# Antibody Fv design against a LexA DNA-binding domain protein

The target was a LexA repressor DNA-binding domain-containing protein from Symbiobacterium.

Target sequence: MTTSYADEALIDSLQRTNARLQEENRLLRQMLNLTPAQRRVYQAIAELEQELGYAPTLRQVADRAGLRSTATVHAHLQRLLQAGVIRRASRTVGYTTRGQAS

Starting heavy (HC) and light (LC) chains, each numbered sequentially: VH: QVQLLESGGKLVKPGGSLRLSCAASGFPISFFYNIWIRQAPGKGLEWISYINISGDRIIYADSLMGRFTISRDNAKNSLYLQMNSLRTEDTAVYYCARSLFELTSDGRLVRIMSHWGQGTLVTVSS VL: DIVMTQSPLSLPVTPGEPASISCRSSQSLVSSDGGNYLEWYLQKPGQSPQLLIYLASNRFSGVPDRFSGSGSGTDFTLKISRVEAEDAGVYYCMQSLLSPRTFGGGTKVEIK

Here is the predicted structure of the unmutated complex.
Amino acid sequence: MTTSYADEALIDSLQRTNARLQEENRLLRQMLNLTPAQRRVYQAIAELEQELGYAPTLRQVADRAGLRSTATVHAHLQRLLQAGVIRRASRTVGYTTRGQAS
Amino acid sequence: QVQLLESGGKLVKPGGSLRLSCAASGFPISFFYNIWIRQAPGKGLEWISYINISGDRIIYADSLMGRFTISRDNAKNSLYLQMNSLRTEDTAVYYCARSLFELTSDGRLVRIMSHWGQGTLVTVSS
Amino acid sequence: DIVMTQSPLSLPVTPGEPASISCRSSQSLVSSDGGNYLEWYLQKPGQSPQLLIYLASNRFSGVPDRFSGSGSGTDFTLKISRVEAEDAGVYYCMQSLLSPRTFGGGTKVEIK
Repeated sequence: MTTSYADEALIDSLQRTNARLQEENRLLRQMLNLTPAQRRVYQAIAELEQELGYAPTLRQVADRAGLRSTATVHAHLQRLLQAGVIRRASRTVGYTTRGQAS
Repeated sequence: QVQLLESGGKLVKPGGSLRLSCAASGFPISFFYNIWIRQAPGKGLEWISYINISGDRIIYADSLMGRFTISRDNAKNSLYLQMNSLRTEDTAVYYCARSLFELTSDGRLVRIMSHWGQGTLVTVSS
Repeated sequence: DIVMTQSPLSLPVTPGEPASISCRSSQSLVSSDGGNYLEWYLQKPGQSPQLLIYLASNRFSGVPDRFSGSGSGTDFTLKISRVEAEDAGVYYCMQSLLSPRTFGGGTKVEIK
């Protein structure tokens, strides 16, 4: 018995769904495995943004999180980005052609 | 896939109470900010409440006059809005939303409402 | 509360033509970091709102580059360089500087 076109379409759909679920599970595991230091940095960002009303500087985040170096904050930000807890913006150009504000 | 699904909207008489639910999938709800927004029929959007990541900071729009309570249940991965002493002006579609920080190219961590549910209709009428 | 005023209320547009929507706030949306805390949302018919622009000019991921935001202080503009049929809906500005966040009244863009 040969596989029908409908069966091939179903297999393709299930494969796409499985790949999506595997990636979602990977991201969830990364969120759950954040170190206490990484969670403290994330909490510091959230607390400072709430107090200030705008994005904190890396120095402010370091001070709130009890870290002496902004390089350490940078390292934790990379982990938070990898885990999907924060995200990186696309490059953005406002209303103008390339090379103007944004 | 990040999804938010509101439920519980129905017809309620003035003075009544109702609890709305927002089921989150694809992310743990406690890792992000959660917001309620409403839209009266034929009208614009009104931001009404949010709960922060740790759950220790909650803000309500003054127009609610203390009648609504936002909460989360991490085990059910769900956000709730308890609405009491309902009035006809509370008639609206209620949306839940998730905010997260986005790191811009110039180094800003900006909190944005990136994901919205589909809404649930609450009608308050005698 | 910061009052947000949009114009026009309704904007019929021919496909392929540009569109421009104005938003004015009752006070400056510039924070001490120099950023303009203004967002633009689109609500397509029968759908929930979706984010287009934040910080006045930053396009959200997946938003086509025909959308651009500009302005500062109290005066902001959303432009669509070539309107497509899928752009029909109600556009809202929102200030994100103060709590509570507040929305403009909306601009309905209709495709002819």

All structures and binding outcomes here were predictions, with no affinity measurements behind them.

## HC F31->M

In CDR-H1, HC F31 lay against target M31 and V85 and made a backbone hydrogen bond to Y42. With methionine here, the candidate was predicted to bind better and became the baseline. It kept that bond and touched target L34 and Y42 instead, while HC F101 lost Y42. A flexible hydrophobic chain may have fitted this surface more easily than a rigid ring.

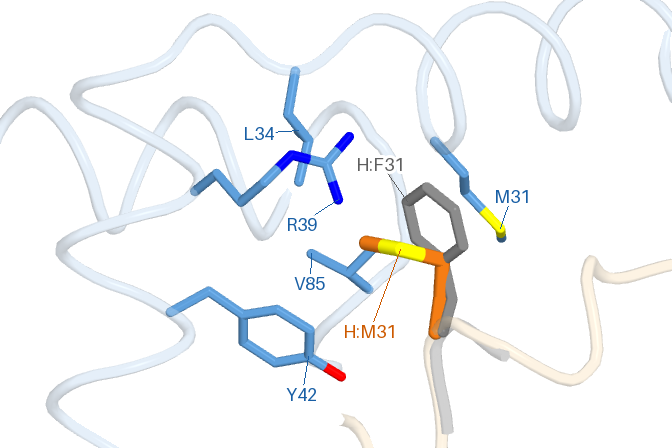
HC F31->M near target M31, L34, Y42 and V85, with the old side chain gray, the new one orange and target residues blue. Dashes in these pictures mark polar contacts in a single prediction; the text follows the consensus of the predictions, so the two can differ.

## HC I53->L

HC I53, in CDR-H2, rested on target Y42. Leucine performed about equally in silico and was not kept. It retained Y42 and added A46, but extra contact brought no clear benefit.

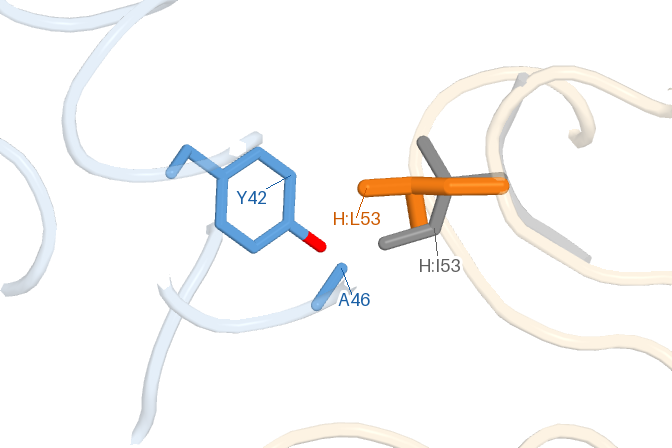
HC I53->L beside target Y42 and A46.

## HC F32->D

The CDR-H1 ring of HC F32 covered target M31 and V85. The aspartate candidate was less likely to bind, by the model. It adopted a different pose, with a salt bridge to target R87 that apparently could not repay the lost hydrophobic contact.

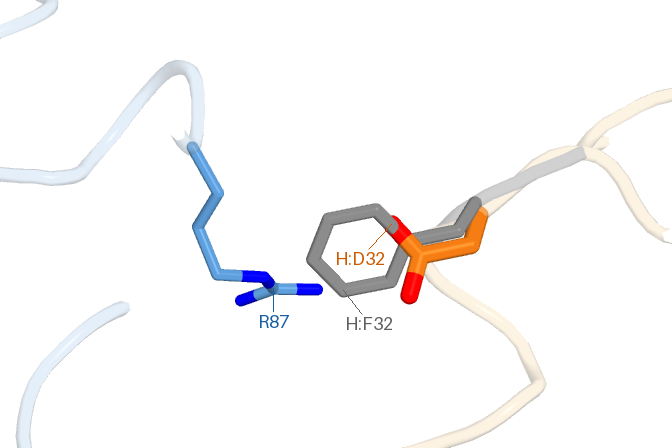
HC F32->D near target R87, with the old binder overlaid on the new pose.

## HC P28->T

HC P28, also in CDR-H1, nestled against target L28, M31 and L32. Threonine was predicted to bind far worse. A hydrogen bond to the target L27 backbone replaced those contacts, and HC F32 lost target M31. This greasy helical surface probably suited a nonpolar partner better.

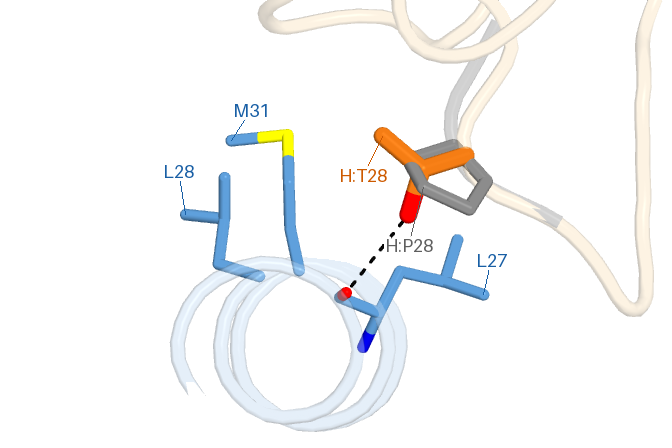
HC P28->T near target L27, L28 and M31, with the old binder overlaid on the new pose.

## HC F101->A and LC R101->K

In CDR-H3, HC F101 contacted target I45, A46, E49 and I86 and paired its backbone with R87. LC R101, in CDR-L3, only grazed target E49. Together, the changes underperformed badly in silico, and the model could not place the antibody reliably. Removing the large ring was the likelier cause, though neither change was tested alone.

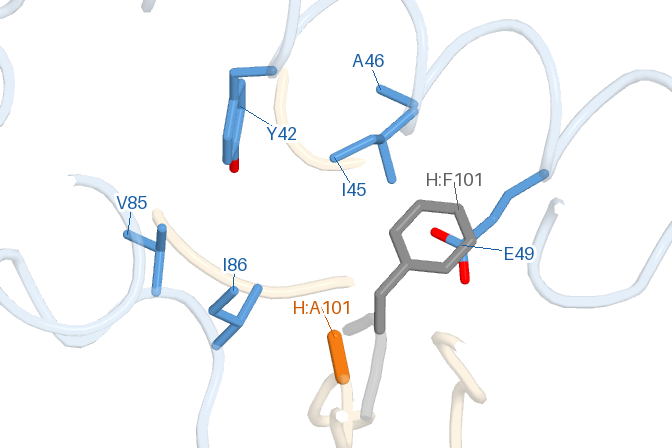
HC F101->A amid target Y42, I45, A46, E49, V85 and I86.

## HC I53->W

This candidate put tryptophan where HC I53 met target Y42. It was about as likely to bind as the baseline, by the model, and was set aside. The ring kept Y42 and added contact and a hydrogen bond with Q43. As with leucine, the position seemed to tolerate another hydrophobic shape without rewarding it.

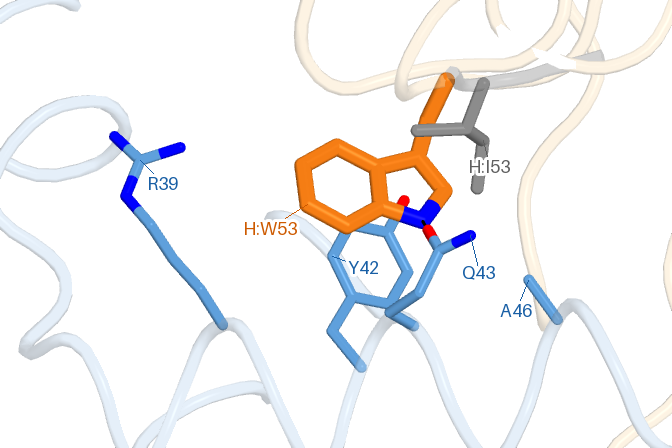
HC I53->W beside target R39, Y42, Q43 and A46.

## HC Y50->F

HC Y50, in CDR-H2, hydrogen-bonded to target Q50. Removing its hydroxyl left predicted binding roughly unchanged, and the baseline stood. Phenylalanine made no consistent target contact, suggesting that the bond contributed little.

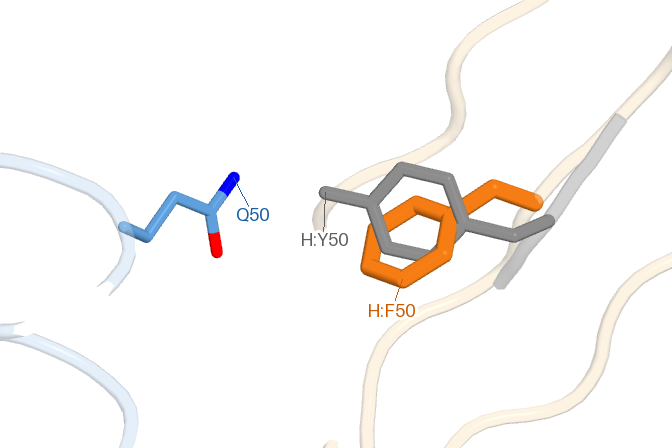
HC Y50->F near target Q50.

## LC Y37->F

In CDR-L1, LC Y37 leaned on target Y54 and hydrogen-bonded to the A55 backbone. The phenylalanine candidate underperformed in silico. Its ring still met Y54, but the bond vanished, as did contacts from HC R108 to A55 and LC D33 to Y54. Other residues picked up contacts there, yet this hydroxyl seemed important for positioning the target loop.

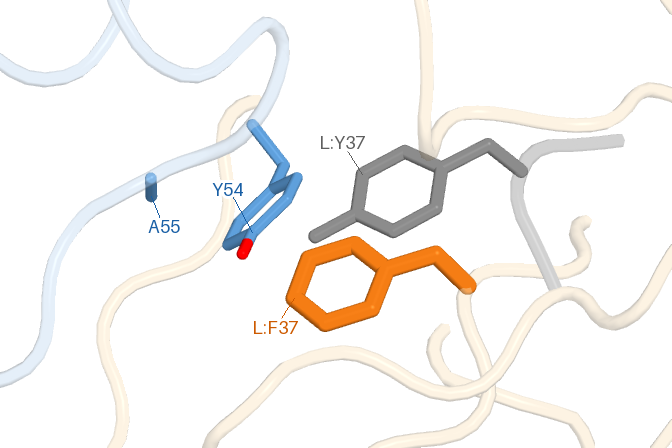
LC Y37->F beside target Y54 and A55.

## HC Y33->D

HC Y33, in CDR-H1, only brushed target A46 and E49. With aspartate, the design was predicted to bind worse. The new residue just skimmed A46, so direct contacts explained little. A negative charge near target E49, or lost support for neighboring antibody loops, may have been responsible.

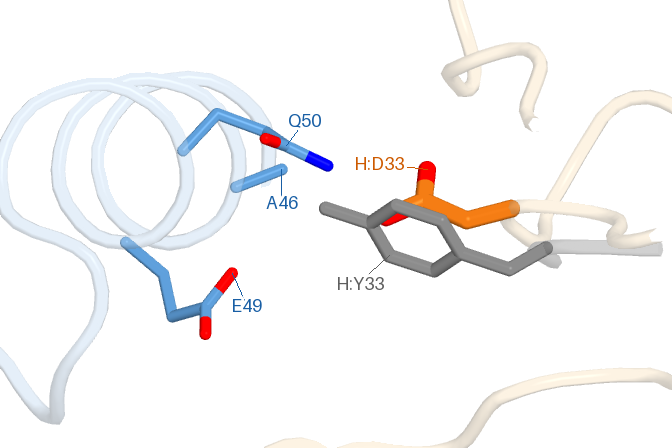
HC Y33->D near target A46, E49 and Q50.

## HC S105->W

HC S105, in CDR-H3, had no lasting contact with the target. Tryptophan roughly matched the baseline in silico and was not adopted. It lay against target R88 and R91 and hydrogen-bonded to the A89 backbone. Contacts along this probably exposed edge seemed to add little.

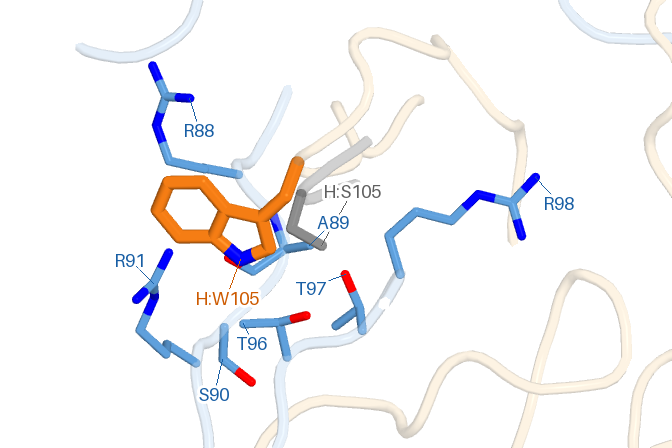
HC S105->W near target R88, A89, S90 and R91.

## HC F32->L

Leucine replaced the HC F32 ring that sat on target M31 and V85. By the model, this candidate was much less likely to bind, and no dependable pose emerged. Taken with the aspartate result, this suggested that the site needed aromatic size or shape as well as hydrophobicity.

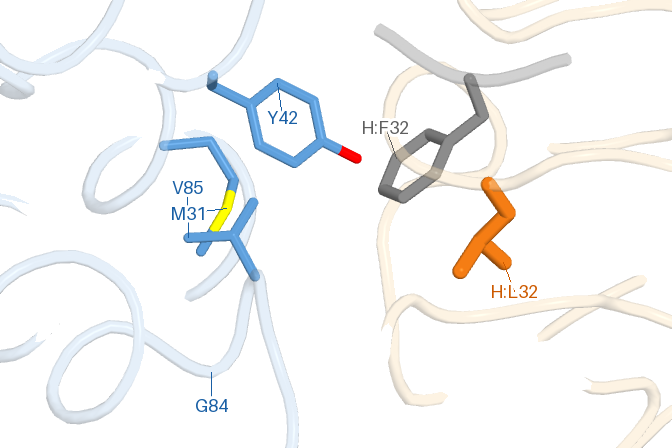
HC F32->L near target M31, Y42, G84 and V85.

## HC P28->I

Isoleucine took the place of HC P28 against target L28, M31 and L32. This candidate outperformed the baseline in silico and replaced it. HC I28 touched target M31 and L32, HC M31 traded target Y42 for target M31, and HC L109 gained a backbone hydrogen bond with P56, although LC S32 lost its bond to Y54. Isoleucine branches like threonine but is wholly nonpolar, which probably explained their opposite outcomes.

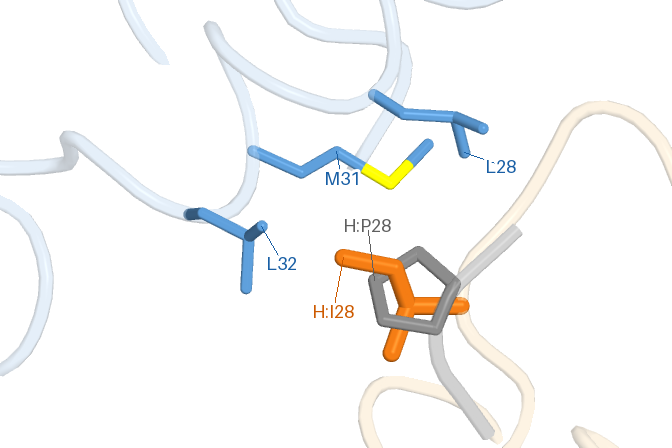
HC P28->I beside target L28, M31 and L32.

## HC F27->Y

HC F27, in CDR-H1, made contact with target M31. Adding a hydroxyl gave a candidate predicted to bind worse. Tyrosine scarcely reached target L28 and M31, and distant contacts with R88 and S90 disappeared. The polar group may have been unwelcome beside the hydrophobic helix.

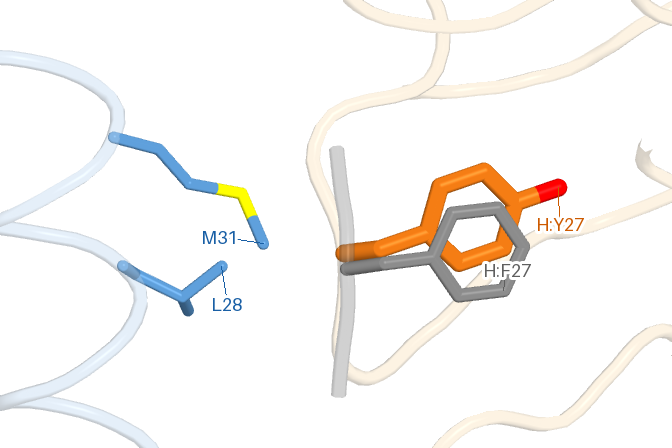
HC F27->Y near target L28 and M31.

## LC S31->N

LC S31, in CDR-L1, sat against target Y54. Asparagine was predicted to bind about as well, so serine stayed. It retained Y54 and added a hydrogen bond to the G53 backbone, which may merely have replaced a bond to water.

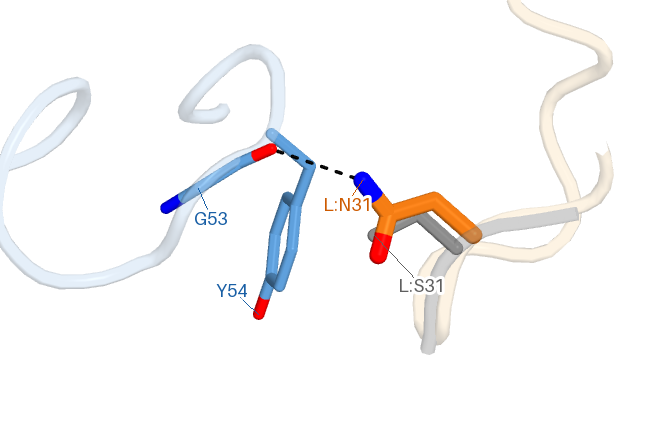
LC S31->N beside target G53 and Y54.

## LC D33->E

LC D33, another CDR-L1 residue, also touched target Y54. The glutamate candidate fell far below the baseline in silico. Y54 contact persisted, but HC L109 lost its backbone bond with P56, HC V110 lost A55, and HC M31 lost target M31. Since the charge was unchanged, the extra length may have disturbed the fit of nearby CDR-H3.

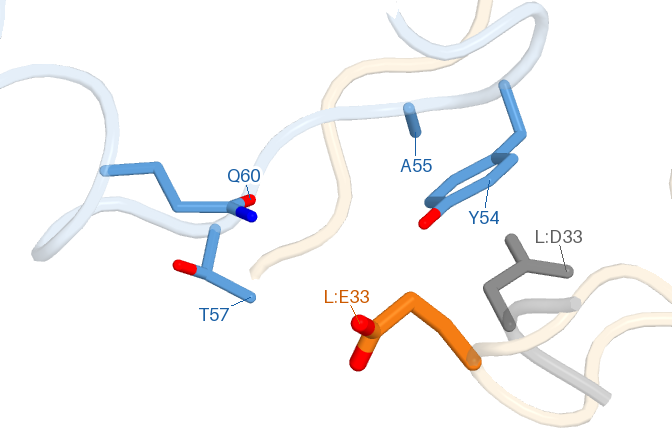
LC D33->E near target Y54, A55, T57 and Q60.

## HC F32->Y and HC L109->F

HC F32 lay on target M31 and V85, while HC L109, in CDR-H3, touched I45 and paired its backbone with P56. The combined candidate was more likely to bind, by the model, and became the baseline.

The pose shifted. HC Y32 kept target V85 and hydrogen-bonded to the G84 backbone. HC F109 retained the P56 bond and nestled among target I45, P56, T57, L58, V61 and L77, although a few contacts elsewhere were lost. Filling this largely hydrophobic pocket and adding a hydrogen bond while keeping a ring at HC 32 could both have helped; neither change was isolated.

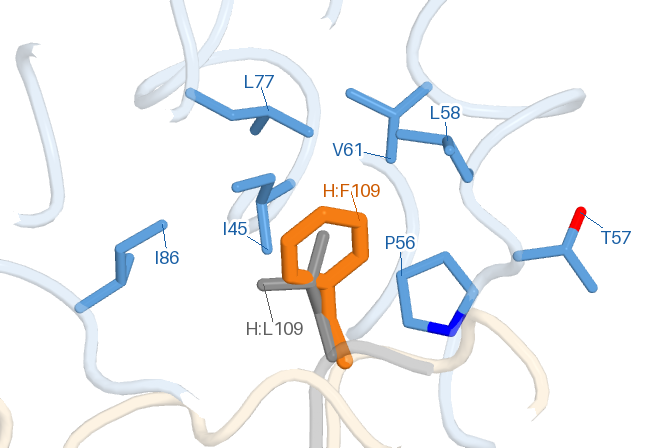
HC L109->F among target I45, P56, T57, L58, V61, L77 and I86.

## HC T104->Y

HC T104, in CDR-H3, made only glancing contact with target A89. Tyrosine lowered the modelled likelihood of binding and was dropped. It engaged A89 no more closely, and the contacts did not explain the decline.

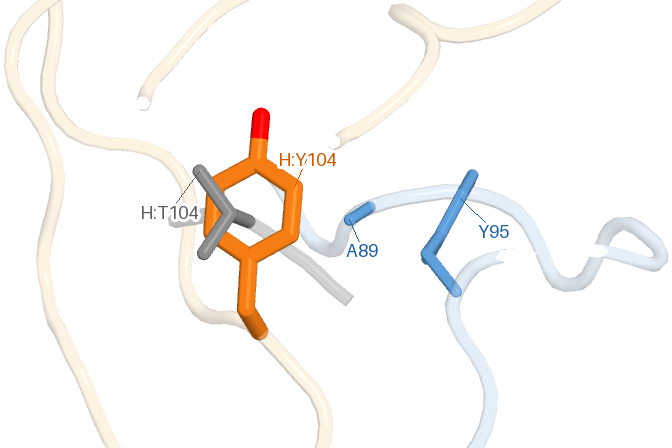
HC T104->Y near target A89 and Y95.

## The best design and what the target favors

The best design carried HC P28->I, F31->M, F32->Y and L109->F. It was predicted to bind far better than the start, with a confidently modelled interface.

Final sequences: VH: QVQLLESGGKLVKPGGSLRLSCAASGFIISMYYNIWIRQAPGKGLEWISYINISGDRIIYADSLMGRFTISRDNAKNSLYLQMNSLRTEDTAVYYCARSLFELTSDGRFVRIMSHWGQGTLVTVSS VL: DIVMTQSPLSLPVTPGEPASISCRSSQSLVSSDGGNYLEWYLQKPGQSPQLLIYLASNRFSGVPDRFSGSGSGTDFTLKISRVEAEDAGVYYCMQSLLSPRTFGGGTKVEIK

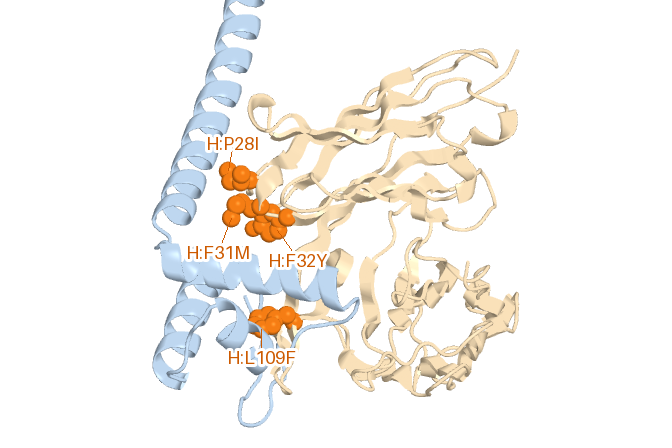
The final complex, with the target pale blue, the binder pale orange and side chains that differ from the start as orange spheres.

The predictions favored nonpolar side chains against target L28, M31, Y42 and V85: isoleucine at HC 28 and methionine at HC 31, supported by phenylalanine at HC 27 and an aromatic ring at HC 32. In CDR-H3, the favored design placed HC F101 against target I45, A46 and E49, and HC F109 in the pocket lined by I45, L58, V61 and L77, though neither ring was tested alone.

Polar contacts framed these hydrophobic ones. The CDR-H3 backbone paired with target P56, L58, R87 and A89, while HC E102 and R111 formed salt bridges with target R87 and E49, respectively. Beside target Y54 and A55, the model preferred the hydroxyl of LC Y37 and the short side chain of LC D33.

The predictions argued against adding hydroxyls at HC 27 or 28, removing the ring at HC 32, placing aspartate at HC 33, putting tyrosine at HC 104 or lengthening LC 33. Extra contacts from HC 53, HC 105 and LC 31 brought no clear predicted gain.